# Side-chain changes in a minibinder against Pseudomonas chorismate mutase

The site on Pseudomonas chorismate mutase posed a mixed chemical problem. Its largely helical surface set aliphatic side chains and prolines beside amides, histidines and a cluster of acids, so a binder had to cover nonpolar patches without leaving buried polar groups unpaired. All structures and binding outcomes described here came from a structure prediction model, not from measurement.

Target sequence: MNAIKPALQCANLQDIRQGIDHLDRQLVELLAARLTYVQAATRFKANLQAIPAPERVSAMLEERRLWAADAGLPVDETEEFFGDLIHWFINLQINHWHTLHLQEAQP

Starting binder, 85 residues: SKRLKEMKKEAEKIIEKYSNSKDPYLRAYAYGNAWAVLGDKEALEEIKKEAENSKDKRFKRRYENYLELFKNFRPIILEEEKAAQ

In silico complex, binder last:
Amino acid sequence: MNAIKPALQCANLQDIRQGIDHLDRQLVELLAARLTYVQAATRFKANLQAIPAPERVSAMLEERRLWAADAGLPVDETEEFFGDLIHWFINLQINHWHTLHLQEAQP
Amino acid sequence: SKRLKEMKKEAEKIIEKYSNSKDPYLRAYAYGNAWAVLGDKEALEEIKKEAENSKDKRFKRRYENYLELFKNFRPIILEEEKAAQ
């Protein structure tokens, strides 16, 4: 699934939109894969407070800054994007933990 | 309840460990636990003051994310408090 034109070889906006749509589909698939790991991690969290994992998040964001620089992306904006992404998934994990813990509290 | 007592003990450990951290992200995590788990409304105001006064622009955005996150803690904690009655 790679029949898109390189960005500089696009002849019109339709070619550009096809390239962006192709990449965005891949991003959605990667986000879905990421969610499976976040949900799987829930069983390793000893308590609710362990879910935010602030030291890990801080390390992740510093590393994402390095990746952004290497890729030629705006560093501050890329970090903010990943901060929001991590926050969104942490809230999904909190909800998942809550559901599992309700089941454990009800014999 | 046992779970509530464990959550409160964990919050106290987190506050002790991170309240004076040089990393505003870790301080916000500590103050969020003080507010959401222990009910310390002054801790919420401390997070707001730090966000408003910080030279670290990243803290302001992360403060907003933490505020939302710890609001999600509140229903869980209140449910445990009700179950402990």

Each variant was built on the current lead, initially the starting binder, and compared with it.

## Helices 1 and 2 and the intervening loop

Met7Phe, in binder helix 1, was predicted to be tolerated but brought no advantage and was not kept. Like methionine, phenylalanine lay against target Trp97 and made a backbone hydrogen bond to target Gln49. The ring added packing against target Leu48 and Gln49, but binder Tyr25 lost contact with target Pro54 and Val57, which may have offset the gain.

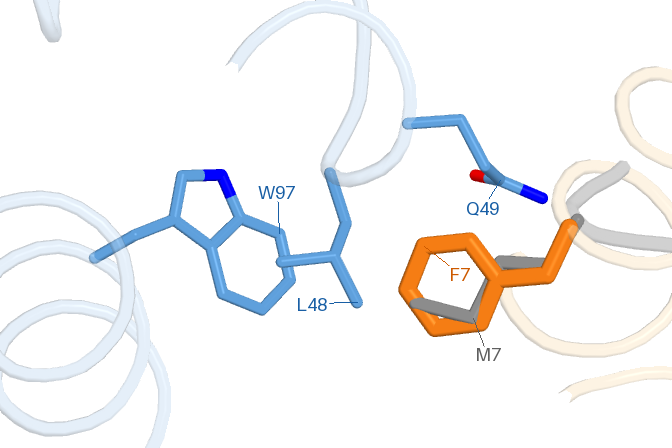
Met7Phe is shown with the old side chain in gray, the new one in orange, and target Leu48, Gln49 and Trp97 in blue. Here and below, any dashes link polar atoms that lie close in one sampled model; the text follows the consensus of the predictions, so the two can differ.

Asp23Leu, in a binder loop, left predicted binding about the same, and aspartate stayed. It had only grazed target Ser58, and leucine found no consistent partner, so the added hydrophobic surface apparently had nothing to cover.

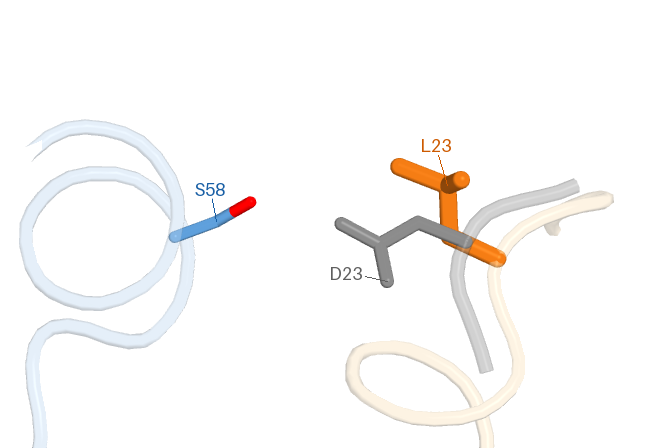
Asp23Leu is shown with target Ser58.

Glu10Trp, in helix 1, gave a poorer predicted binder and was dropped. Glutamate had rested against target Asn47 and Gln49, whereas the variant could not be placed with confidence. A bulky indole may have fitted badly beside these amides, although no reliable contacts were available to confirm this.

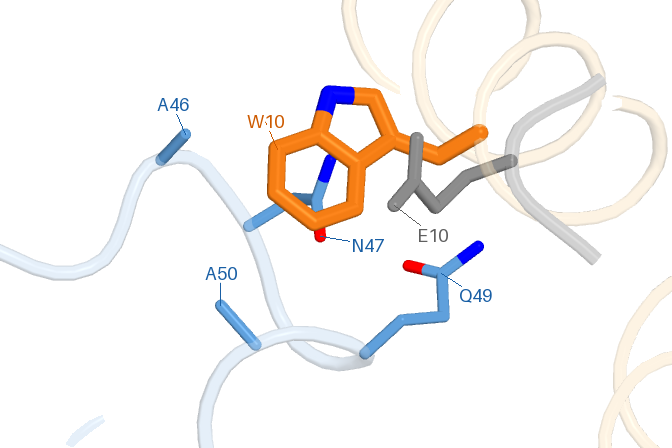
Glu10Trp is shown with target Ala46, Asn47, Gln49 and Ala50.

With Ile14Tyr, one helical turn further on, the design was about as likely to bind, by the model, and the current lead stood. Tyrosine preserved isoleucine's packing against target Gln49, suggesting room for a larger residue. Binder Glu10 lost its own contact with Gln49, and binder Arg58 its salt bridge to target Glu62, without evident net cost.

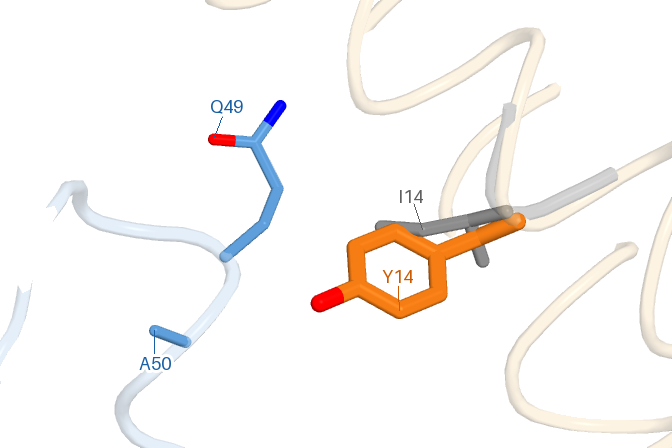
Ile14Tyr is shown with target Gln49 and Ala50.

Ile14Thr, at the same position, weakened predicted binding and was rejected. Where isoleucine had met target Gln49, threonine yielded no dependable bound arrangement. Since tyrosine had been tolerated, the position probably needed more size or nonpolar surface than threonine supplied.

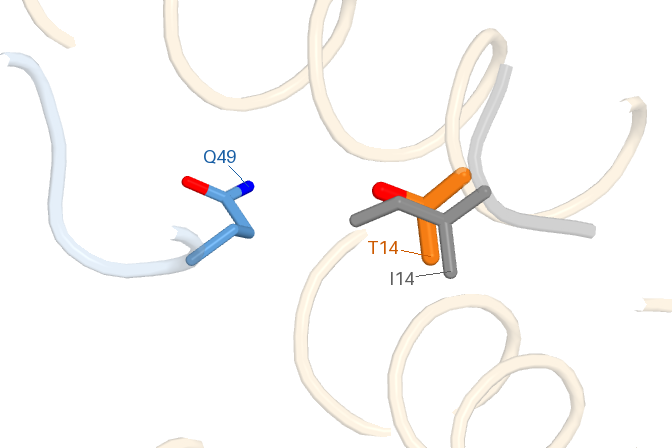
Ile14Thr is shown with target Gln49.

Leu26Ile, in helix 2, was predicted to be damaging, so leucine remained. It had lain across target Pro54 and Glu55, but the model was unsure how the isoleucine variant docked. Because the residues are isomers, shape was the likely cause: branching nearer the backbone alters both reach and fit within a helix.

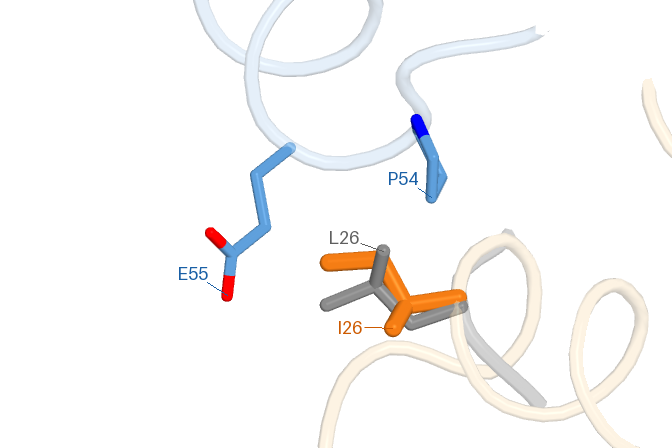
Leu26Ile is shown with target Pro54 and Glu55.

## Helix 4 along the nonpolar and acidic patches

Phe73His, in binder helix 4, made the design far less likely to bind, by the model, and was discarded. Phenylalanine had sat among target Leu48, Gln49, Pro52 and Ile94, and no confident complex emerged with histidine. The polar imidazole was plausibly costly to bury in such hydrocarbon-rich surroundings.

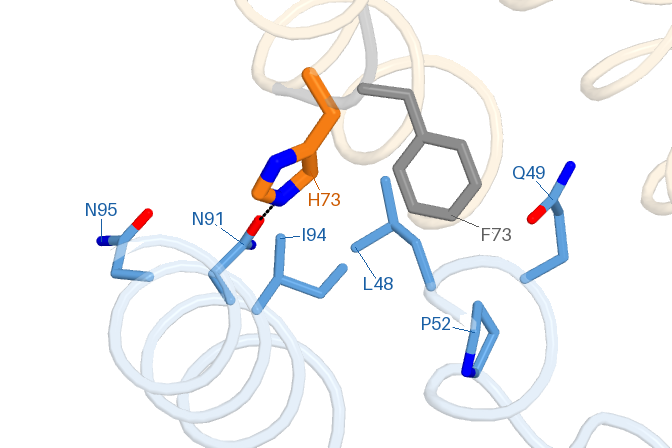
Phe73His is shown with target Leu48, Gln49, Pro52, Asn91, Ile94 and Asn95.

Arg58Leu, earlier in that helix, was predicted to be tolerated, without displacing the current lead. Arginine had formed salt bridges with target Glu62 and Glu79 while lying near the like charge of target Arg65. Leucine instead touched target Asp76 and Glu80, and binder Arg62 exchanged its salt bridge to target Glu79 for a hydrogen bond to target Ser58. Reduced repulsion and the new contacts may have balanced the lost attraction.

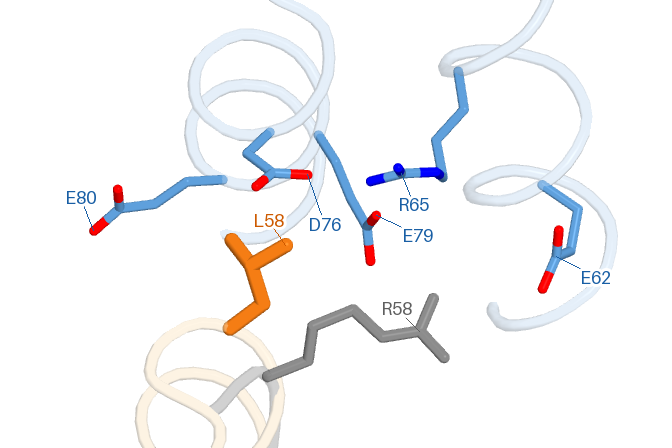
Arg58Leu is shown with target Glu62, Arg65, Asp76, Glu79 and Glu80.

Leu69Val, also in helix 4, gave a better predicted binder, which became the current lead. Leucine had contacted target Pro52, Ile90 and Ile94, and the shorter valine kept all but Ile94. Contacts around target His87 shifted as well: binder Tyr25 gained a hydrogen bond to it, while binder Asn65 lost its backbone hydrogen bond and binder Glu68 its packing. A smaller side chain may have let the binder settle more favorably against the target.

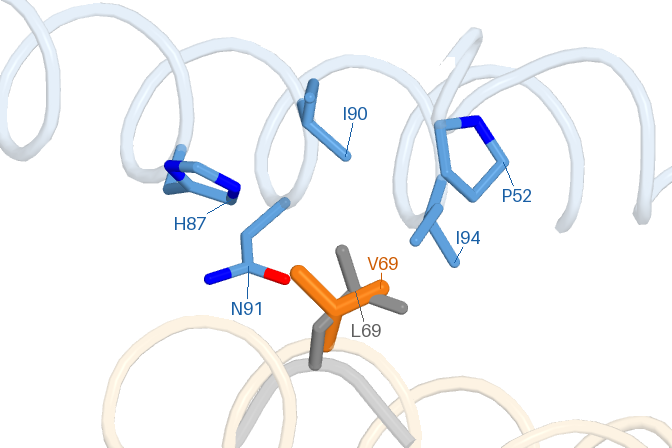
Leu69Val is shown with target Pro52, His87, Ile90, Asn91 and Ile94.

Phe73Ile, added to that design, made predicted binding much stronger and was carried forward with Val69. Isoleucine retained the ring's contacts with target Leu48 and Ile94 but gave up Gln49 and Pro52. Binder Met7 and Val37 now packed against target Gln49, and binder Tyr66 against target His87. Together with the histidine result, this suggested that the position needed hydrophobicity rather than a ring, and that a compact residue let other side chains close in.

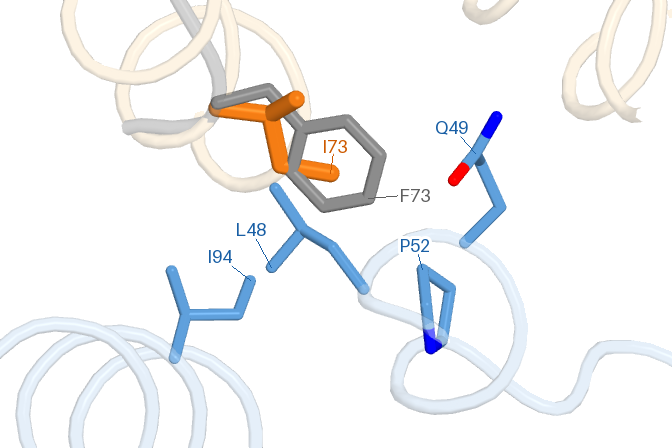
Phe73Ile is shown with target Leu48, Gln49, Pro52 and Ile94.

Asn65Arg, in the same helix, was predicted to be damaging and was not adopted. Asparagine had hydrogen-bonded to target Asp84 and leaned on His87. Arginine formed salt bridges with target Glu80 and Asp84, bonded to the Glu80 backbone, and lay along Gly83, Asp84 and His87. However, binder Tyr18, Tyr25 and Tyr66 lost packing against target Glu55, Val57 and His87, respectively. The local gains may have come at the expense of the wider fit.

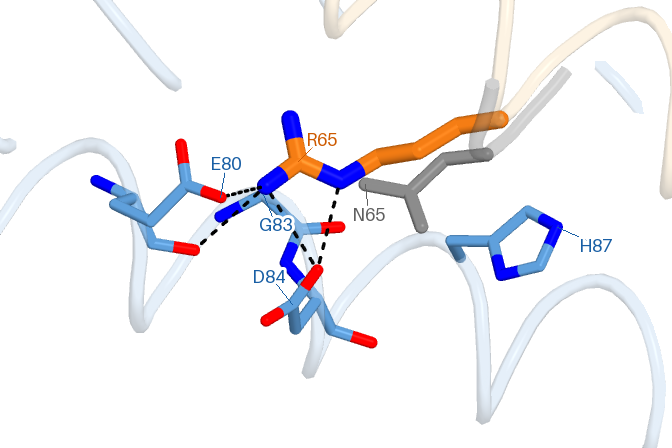
Asn65Arg is shown with target Glu80, Gly83, Asp84 and His87.

The charge reversal Glu68Lys produced a comparable predicted binder, and glutamate was retained. Either side chain only brushed target Asn91, consistent with a peripheral helix 4 position where charge mattered little.

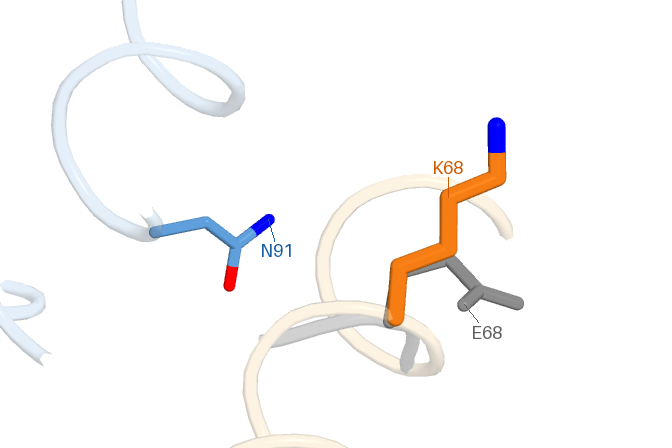
Glu68Lys is shown with target Asn91.

## Polar side chains facing target Gln49 and Glu55

Tyr18Thr, in helix 1, left predicted binding essentially unchanged and was not taken up. Tyrosine had packed against target Glu55 and hydrogen-bonded to it, while threonine made no lasting target contact. The interaction seemed dispensable, perhaps because water could satisfy the carboxylate equally well.

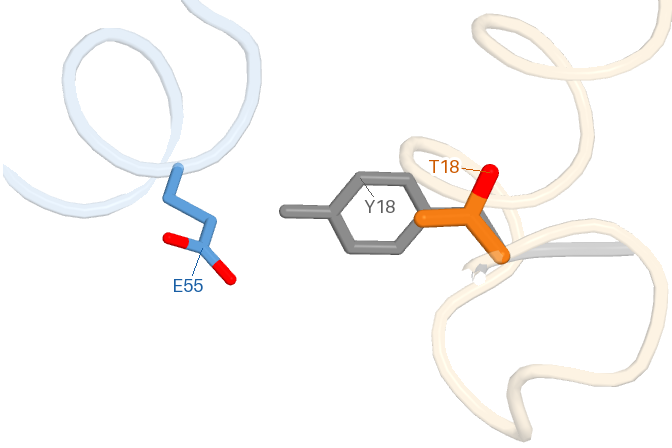
Tyr18Thr is shown with target Glu55.

The helix 2 variant Asn33Leu was less likely to bind, by the model, and was set aside. Leucine packed against target Gln49, which asparagine had scarcely reached. Yet binder Tyr25 lost its packing with target Pro54 and Val57 and its hydrogen bond to His87, suggesting that the bulkier residue disturbed how helix 2 sat.

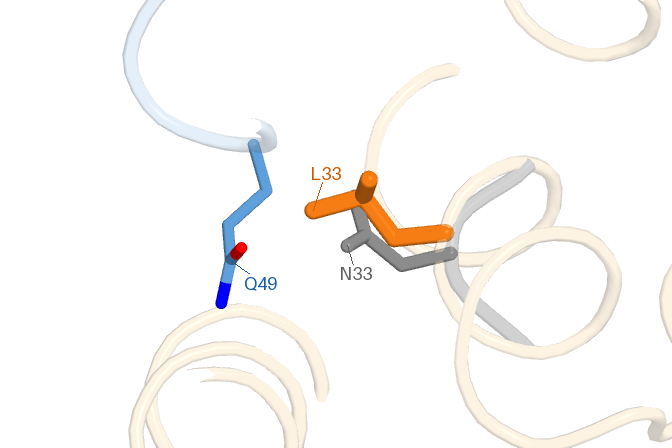
Asn33Leu is shown with target Gln49.

Glu10Gln, in helix 1, was predicted to be neutral, leaving the current lead in place. Glutamine lay against target Gln49 as glutamate had, although binder Tyr18 lost its packing with target Glu55. Considered alongside the tryptophan variant, this implied that size and shape mattered more here than charge.

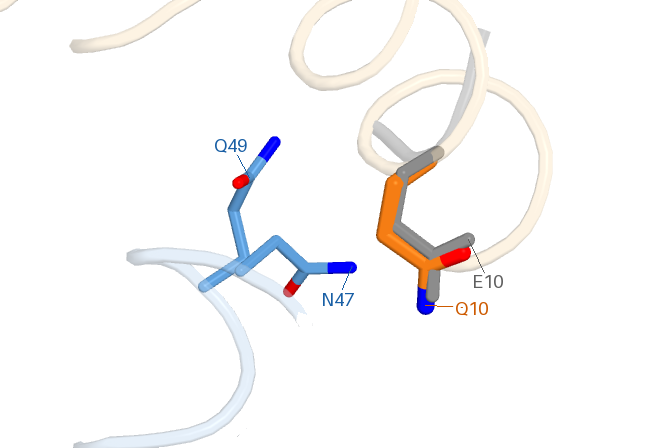
Glu10Gln is shown with target Asn47 and Gln49.

Asn33Ala yielded a much poorer predicted binder and was rejected. Asparagine's marginal contact with target Gln49 disappeared, and binder Met7 and Val37 also stopped packing against that residue. With both leucine and alanine unfavorable, asparagine's size and polarity may have helped organize its neighbors, a role that its slight direct contact did not reveal.

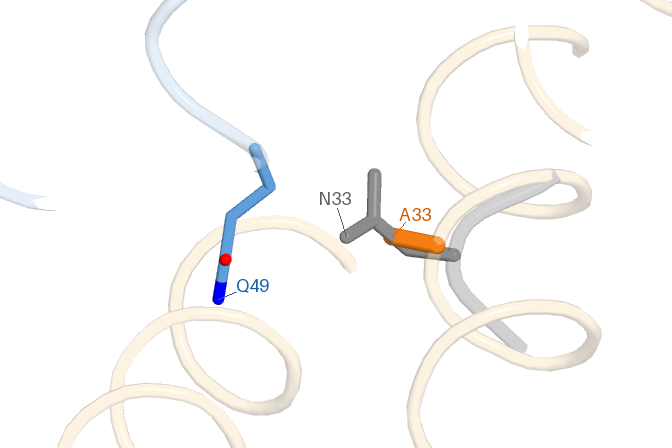
Asn33Ala is shown with target Gln49.

## Helix 4 beside target Leu48 and His98

Ile76Val made predicted binding much weaker, so isoleucine was kept. Both residues contacted target Leu48 and His98, and the contacts therefore did not explain the loss. Looser packing after the removal of one carbon was a possible cause.

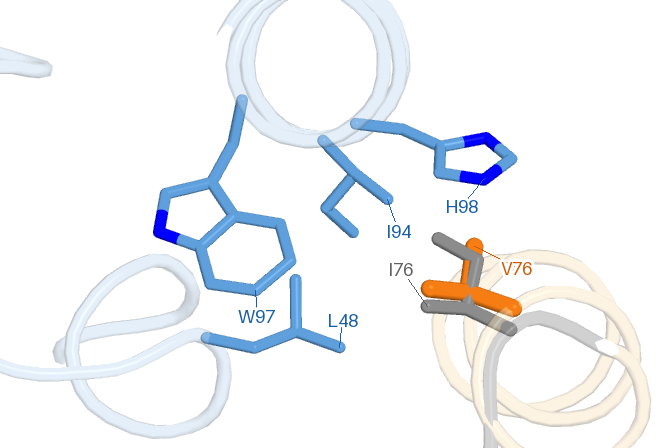
Ile76Val is shown with target Leu48, Ile94, Trp97 and His98.

## The interface as a whole

The best design combined Leu69Val and Phe73Ile and was a far better predicted binder than the starting sequence, with a confidently modelled interface.

Final binder: SKRLKEMKKEAEKIIEKYSNSKDPYLRAYAYGNAWAVLGDKEALEEIKKEAENSKDKRFKRRYENYLEVFKNIRPIILEEEKAAQ

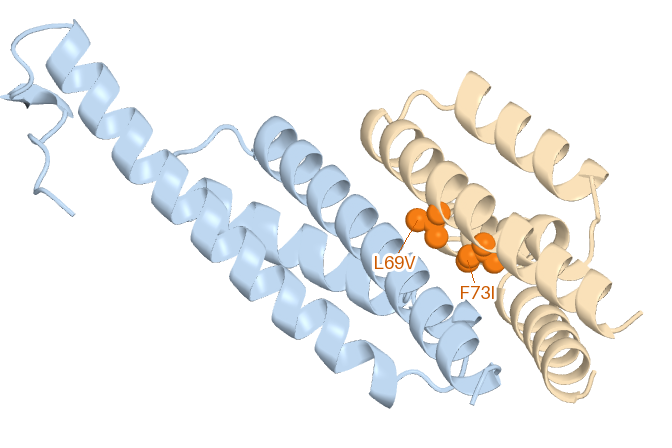
The final complex is shown with the target in pale blue, the binder in pale orange, and the Leu69Val and Phe73Ile side chains as orange spheres.

The predictions favored a closely fitted aliphatic row on binder helix 4: Val69 against target Pro52 and Ile90, Ile73 against Leu48 and Ile94, and Ile76 against Leu48 and His98. Ile73 was assessed only in the presence of Val69. Around target Gln49, they favored asparagine at binder position 33, a sizeable, largely nonpolar residue at 14, and glutamate or glutamine at 10. Leucine was preferred at binder position 26, against target Pro54 and Glu55.

Binder positions 7, 18, 23, 58 and 68 accepted the changes tried. The predictions argued against histidine at 73, shortening at 14 or 76, tryptophan at 10, beta-branching at 26, nonpolar replacements at 33, and arginine at 65. Overall, they favored side chains that preserved the fit of the whole interface over those that merely added local contacts.